# Tuning a nanobody against adenosylcobinamide kinase

The target is adenosylcobinamide kinase from Actinomycetes, an enzyme of vitamin B12 biosynthesis.

Target sequence, possibly a single domain: MKVLVTGGVRSGKSMHAEALLAPYDEVTYVAPGPVRDDADWAARVAAHQARRPVSWTTLETGDLVHALRRPGPVLVDCLGTWLTRFVDDAAMWDARVEDVGAYVEEEVDAAVRSMGDDVVLVTNEVGFGVVPEHRSGRVFRDLLGTVNQRFAAACDEVHLVVAGRVLKL

Starting nanobody: QWQLVESGGGLVQAGGSLRLSCTASGFTFSEHNMGWYRQTAGNEREWVAFIIPSGFTIYADSVKGRFTISRDNAKNTVYLQMNSLKPEDTAVYYCAAIDSANSRNSWGQGTPVTVSS

A model of the two together, with the target as the first chain:
Amino acid sequence: MKVLVTGGVRSGKSMHAEALLAPYDEVTYVAPGPVRDDADWAARVAAHQARRPVSWTTLETGDLVHALRRPGPVLVDCLGTWLTRFVDDAAMWDARVEDVGAYVEEEVDAAVRSMGDDVVLVTNEVGFGVVPEHRSGRVFRDLLGTVNQRFAAACDEVHLVVAGRVLKL
Amino acid sequence: QWQLVESGGGLVQAGGSLRLSCTASGFTFSEHNMGWYRQTAGNEREWVAFIIPSGFTIYADSVKGRFTISRDNAKNTVYLQMNSLKPEDTAVYYCAAIDSANSRNSWGQGTPVTVSS
Repeated sequence: MKVLVTGGVRSGKSMHAEALLAPYDEVTYVAPGPVRDDADWAARVAAHQARRPVSWTTLETGDLVHALRRPGPVLVDCLGTWLTRFVDDAAMWDARVEDVGAYVEEEVDAAVRSMGDDVVLVTNEVGFGVVPEHRSGRVFRDLLGTVNQRFAAACDEVHLVVAGRVLKL
Repeated sequence: QWQLVESGGGLVQAGGSLRLSCTASGFTFSEHNMGWYRQTAGNEREWVAFIIPSGFTIYADSVKGRFTISRDNAKNTVYLQMNSLKPEDTAVYYCAAIDSANSRNSWGQGTPVTVSS
């Protein structure tokens, strides 16, 4: 089963995503966002790992295609931080939206083709908020909207989490 | 260790052509996004073209229709065919391999291109 889990900041979406895969003994947990080298970051990473079963493997990588090819269930948390890292690595924030959009879509299509049978993807909802005043925020909002639509089309279910409550879409 | 070696730069008159090559070693070339960037003095590097493992290509607006990126996975080589060169194409051209696993790029030493009017 392939599930996209979306919601706002502190909505409970990560806990819901982990609960969907809790019956599995072995899961690959993918942390695709930027890695920081400071004590506060290390403490947050340790706290997140302590919450998950010890049998789960944590993979810190921005390479979603490779991560999604791994055998067994995969949890990606989250697509928003992946997108930031992916665009940063190519230095494309100042490119035309159409060009960076095409680049992102090709990587998302490759990632979708790499998905196995049991996948949970965590993302942020971006369509209901205030439109950002600066360009980079608007570009990110538009790109993540497209990423969410592309992955949702490949999932069996989409779950919206609001204040710890779940709505299946 | 990932290594990238560019070649094919030089001096050319406006309207001319050059073909840049970049030979890669130390990693599985066929699995990585490859790109060309360029840099003029006092400016940040800017992307020029990308090619991904599937063969999909994308170009900056300033070079669309004039430049063609291609790859030969058997030779671990990425190419940039530059046609209809303009003085504003003058830059040092860098080959890059995107290492998404480690959130970093590997760069070549650069190959200078000068387009005279």

The site on the target combines helical residues (R85, D89, A90, D99, A102, Y103, E106), loop residues (G62, D63, A91, M92, A95, R96) and strand residues (E60, T61). Numbering runs sequentially along each chain and follows no antibody scheme.

Each step makes one substitution in the parent, the best nanobody so far. All structures and binding effects described here are computed, and none has been measured.

## Step 1: I58L

The CDR2 substitution I58L is predicted to leave binding about the same. Isoleucine rests against target D99 and Y103, and its isomer leucine keeps both contacts while also reaching target A102. The added contact brings no clear advantage, so the parent keeps I58.

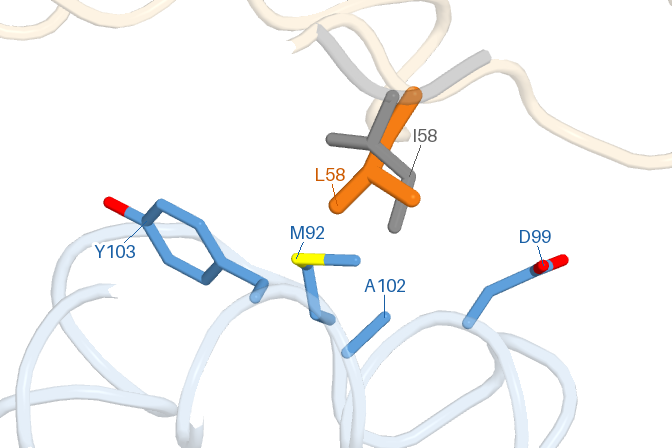
I58L beside target M92, D99, A102 and Y103, with the old side chain gray, the new one orange and target residues blue. In every panel, a dashed line is a polar contact in that particular model; the discussion ignores those that don't recur across predictions.

## Step 2: A101N

In CDR3, A101N is predicted to diminish binding. The alanine backbone hydrogen-bonds to target R85, whereas the variant cannot be placed reliably on the target. The larger, polar side chain may disturb the loop shape that presents this backbone. A101 stays.

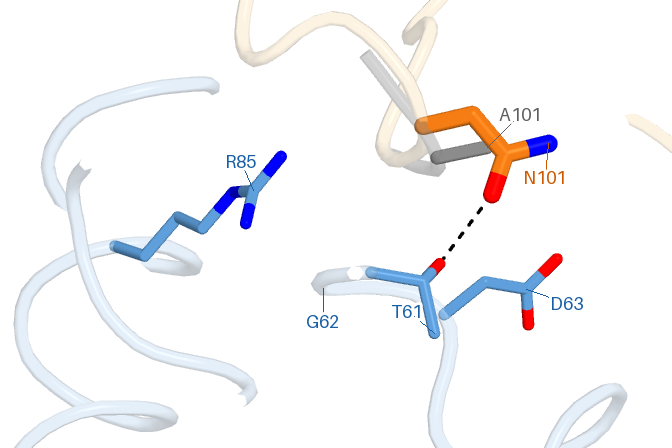
A101N near target T61, G62, D63 and R85.

## Step 3: S100D

S100D, also in CDR3, is predicted to diminish binding. Serine lies against target D63, and its backbone hydrogen-bonds to target G62 and R85. Aspartate gives no dependable model of the complex, perhaps because it adds bulk and negative charge beside target D63. The parent is unchanged.

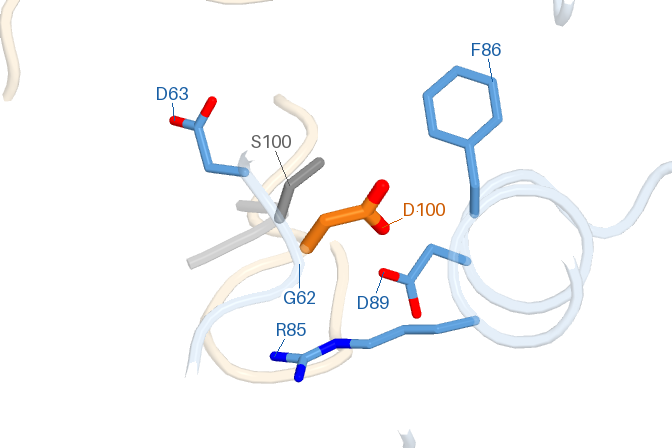
S100D overlaid on the parent's pose, near target G62, D63 and R85.

## Step 4: N105T

The CDR3 substitution N105T is predicted to boost binding. Both residues hydrogen-bond to the backbone of target D89. Elsewhere, binder S103 loses its hydrogen bond to that residue, and binder E44 approaches the like-charged target D94, so the contacts do not explain the gain. Threonine's branched side chain may steady the loop. This variant becomes the parent.

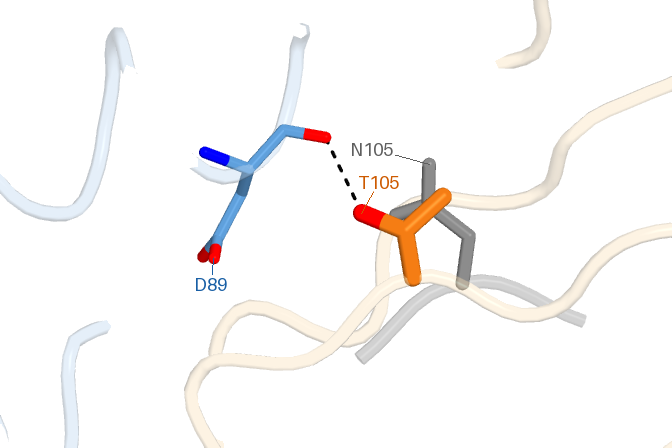
N105T beside target D89.

## Step 5: I58L

Made in the parent carrying T105, I58L is predicted to boost binding. Here isoleucine and leucine both touch target D99, A102 and Y103, and binder W47 loses contact with target A95, leaving no obvious structural reason. Comparison with step 1 suggests that a substitution's effect can depend on the rest of the sequence. L58 is carried forward.

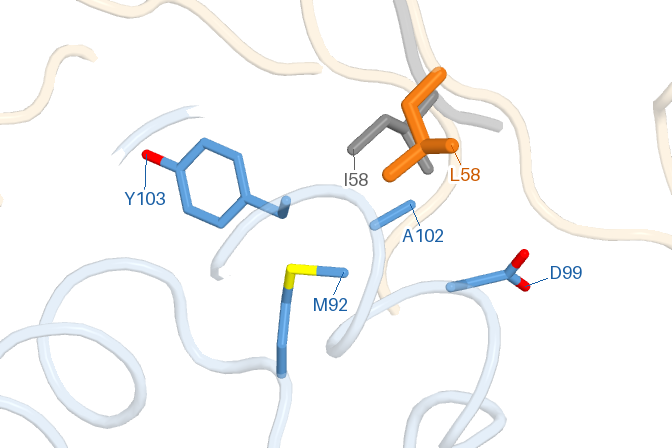
I58L among target M92, D99, A102 and Y103.

## Step 6: T105Q

T105Q is predicted to diminish binding greatly. Threonine hydrogen-bonds to the backbone of target D89, while the glutamine variant has no well-defined position on the target. Glutamine is longer than both threonine and asparagine and may overshoot that partner. T105 is retained.

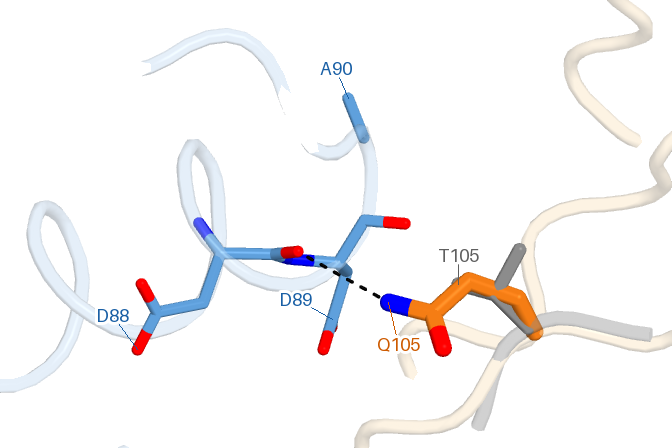
T105Q near target D88, D89 and A90.

## Step 7: N102G

With N102G in CDR3, predicted binding diminishes sharply. Asparagine only grazes target R85, yet the glycine variant yields no reliable complex. So slight a contact hardly explains the loss, which may instead reflect the backbone flexibility that glycine introduces. The parent keeps N102.

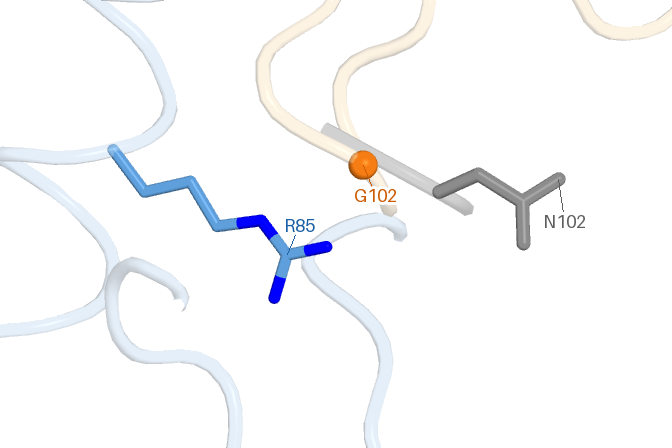
N102G beside target R85.

## Step 8: L58H

L58H is predicted to diminish binding severely. Leucine covers target D99, A102 and Y103, but with histidine the binding geometry is uncertain. A flat, polar ring probably fits the target's alanine and tyrosine less well than an aliphatic side chain does. L58 remains.

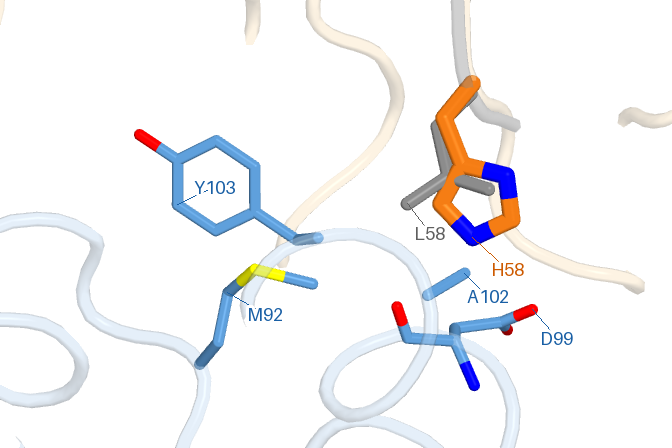
L58H overlaid on the parent's pose, with target M92, D99, A102 and Y103.

## Step 9: L58Q

At the same position, L58Q is predicted to diminish binding greatly. No trustworthy arrangement replaces leucine's packing against target D99, A102 and Y103. Glutamine is close to leucine in size, so this result and the histidine one point to a need for nonpolar character. Leucine is kept.

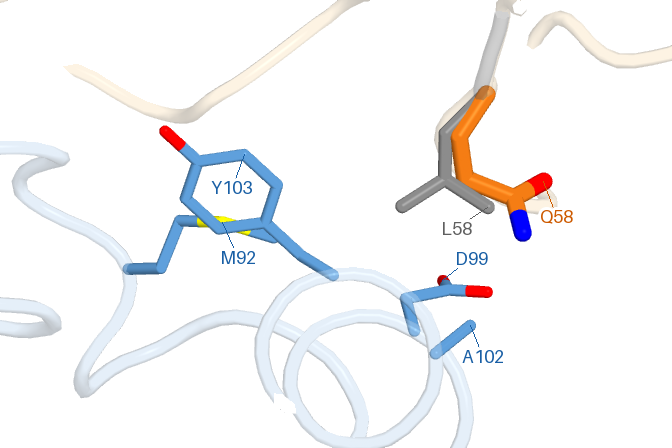
L58Q superimposed on the parent's pose, with target M92, D99, A102 and Y103.

## Step 10: S54A

The CDR2 substitution S54A is predicted to diminish binding sharply. Serine makes only glancing contact with target E106, yet the alanine variant cannot be positioned with confidence. The contacts leave this unexplained, although the hydroxyl may support the CDR2 turn. S54 stays.

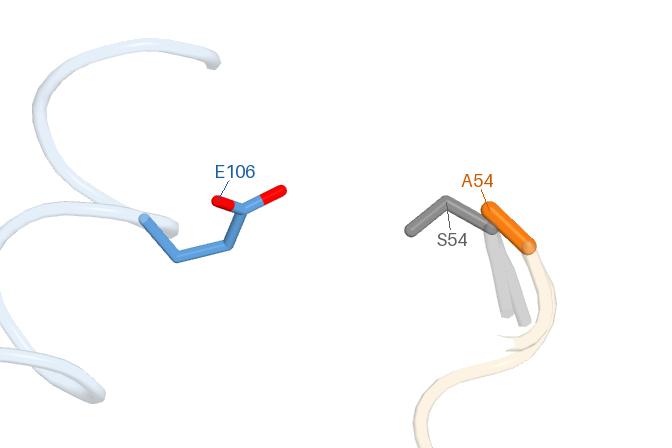
S54A overlaid on the parent's pose, beside target E106.

## Step 11: S54E

S54E is expected to diminish binding greatly. Where serine just brushes target E106, glutamate would bring a second negative charge, and no reliable complex emerges. Repulsion cannot account for the alanine result, however, so both variants may lack a structural contribution from serine. The parent stands.

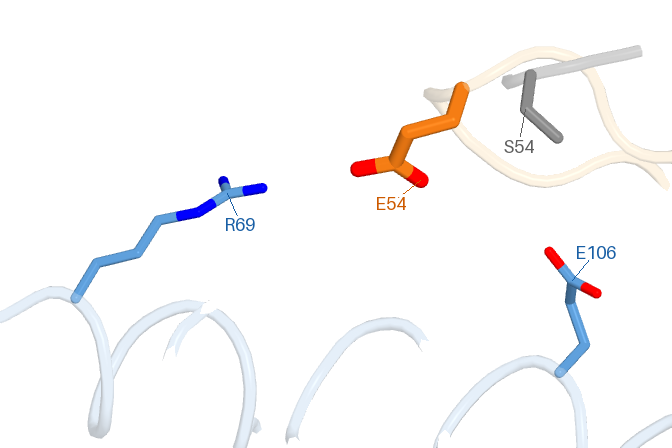
S54E with target R69 and E106.

## Step 12: N102R

Predicted binding is essentially unchanged by N102R. Asparagine's marginal contact with target R85 gives way to an arginine with no persistent target partner. Tolerance of so different a side chain supports the idea that glycine's effect arises in the backbone. With nothing gained, N102 remains.

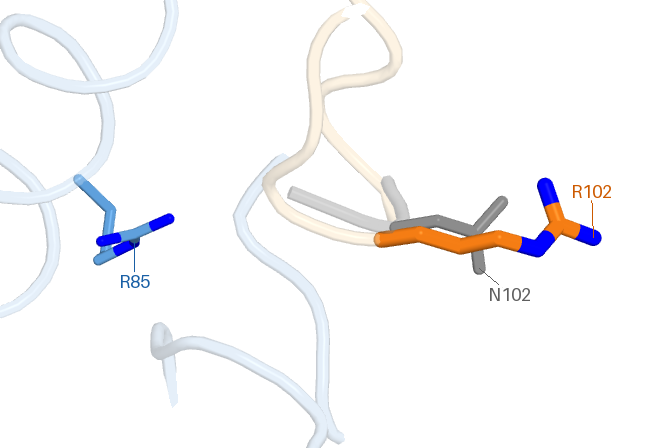
N102R beside target R85.

## Step 13: S100R

S100R is predicted to diminish binding severely. Arginine preserves serine's backbone hydrogen bond to target G62 and its contact with target D63. It adds packing against target F86 and salt bridges to target D63 and E107, while binder W47 regains target A95.

These apparently favorable contacts do not explain the outcome. Together with S100D, the result suggests that this position suits a small, neutral residue. Serine is retained.

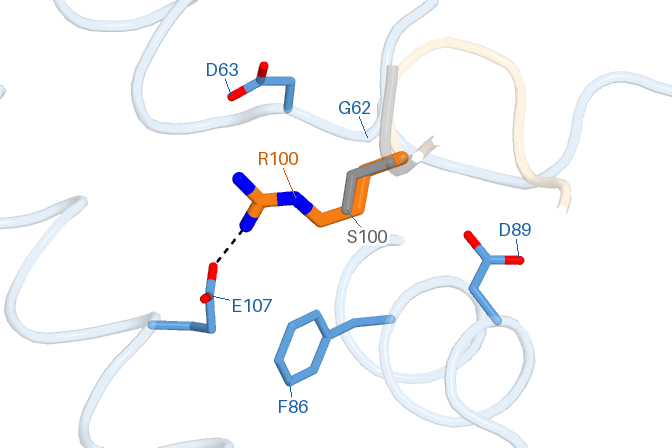
S100R among target G62, D63, F86 and E107.

## Step 14: S103T

In CDR3, S103T is predicted to diminish binding greatly. Serine both hydrogen-bonds to target R85 and rests against it, whereas the variant finds no convincing placement. Threonine keeps the hydroxyl, so its extra methyl group may crowd the contact or turn the hydroxyl away. S103 stays.

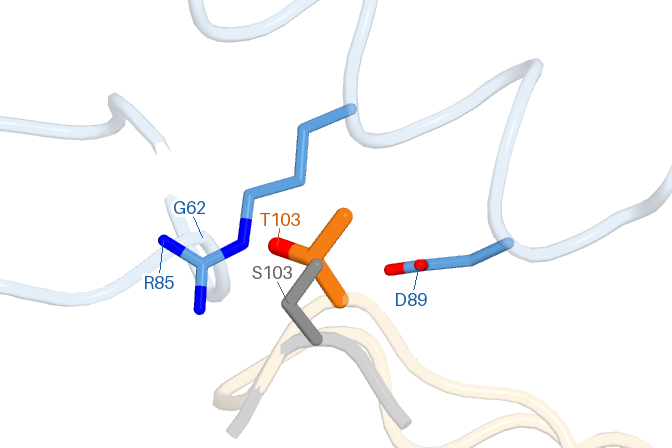
S103T overlaid on the parent's pose, near target G62, R85 and D89.

## Step 15: N33L

The CDR1 substitution N33L is predicted to diminish binding sharply. Asparagine hydrogen-bonds to target Y103, and the leucine variant has no dependable bound model. Leucine is similar in shape but its side chain cannot form this bond, which suggests that the polar amide matters. N33 is kept.

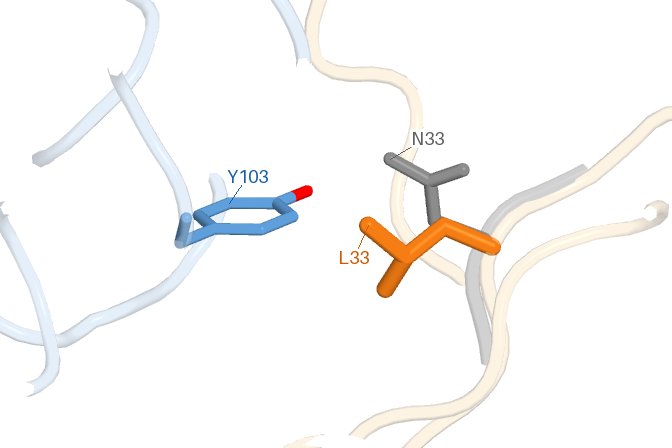
N33L superimposed on the parent's pose, beside target Y103.

## Step 16: F56W

In CDR2, F56W is predicted to boost binding. The parent's phenylalanine touches only target E106, while tryptophan spans target A102, Y103 and E106. Its larger ring system probably helps by covering more of the helix face. This variant becomes the parent.

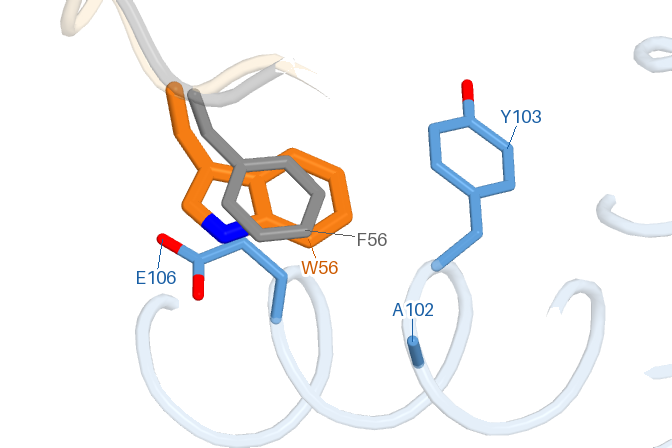
F56W against target A102, Y103 and E106.

## Step 17: I52S

I52S, also in CDR2, is predicted to diminish binding greatly. Isoleucine leans on target E106, but with serine the complex cannot be modelled confidently. A small polar residue probably leaves a gap in the nonpolar surface that CDR2 presents to the helix. I52 is retained.

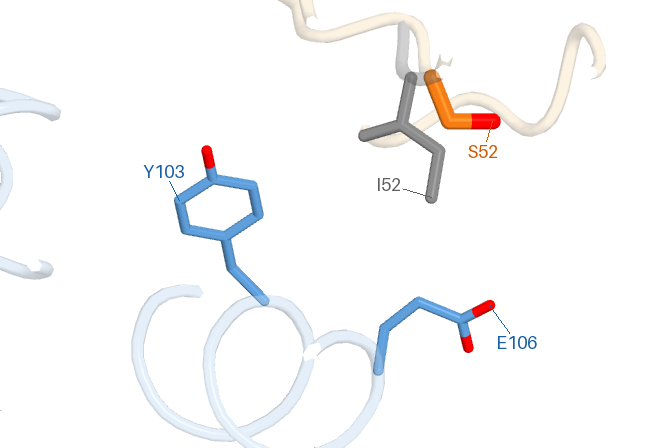
I52S overlaid on the parent's pose, near target Y103 and E106.

## What the target asks of a binder

The best design in the series carries F56W, I58L and N105T. It is predicted to bind far better than the starting nanobody, and its interface is modelled with moderate confidence.

Final nanobody: QWQLVESGGGLVQAGGSLRLSCTASGFTFSEHNMGWYRQTAGNEREWVAFIIPSGWTLYADSVKGRFTISRDNAKNTVYLQMNSLKPEDTAVYYCAAIDSANSRTSWGQGTPVTVSS

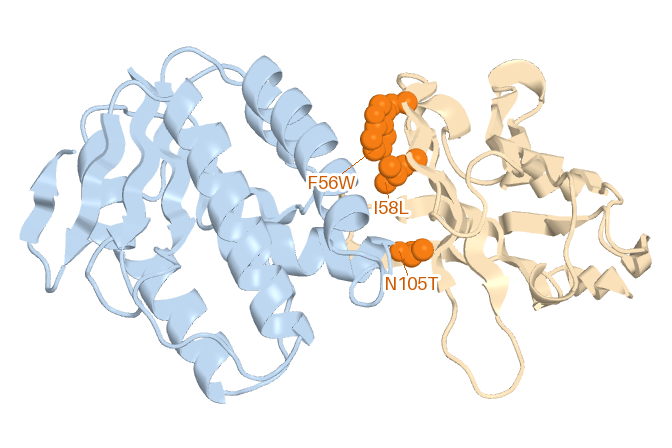
The final complex, with the target pale blue, the binder pale orange and the side chains that differ from the start as orange spheres.

Along the target helix bearing A102, Y103 and E106, the predictions favor substantial nonpolar side chains on the binder: a large aromatic at 56, leucine at 58 and isoleucine at 52. Binder N33 complements them with a hydrogen bond to target Y103.

Around target G62, D63, R85 and D89, the predictions favor compact CDR3 residues: serine at 100 and 103, alanine at 101 and threonine at 105. The final model also places binder Y37, W47, F50 and I98 on the patch around target A90 and M92, and pairs binder D61 with target R96 in a salt bridge, although no substitution tests these positions.

In the binder, the predictions argue against polar residues at 52 and 58, larger ones at 100, 101 and 103, a long side chain at 105, and loss of the amide at 33. They also favor keeping serine at 54 and avoiding glycine at 102, even though these two positions scarcely meet the target.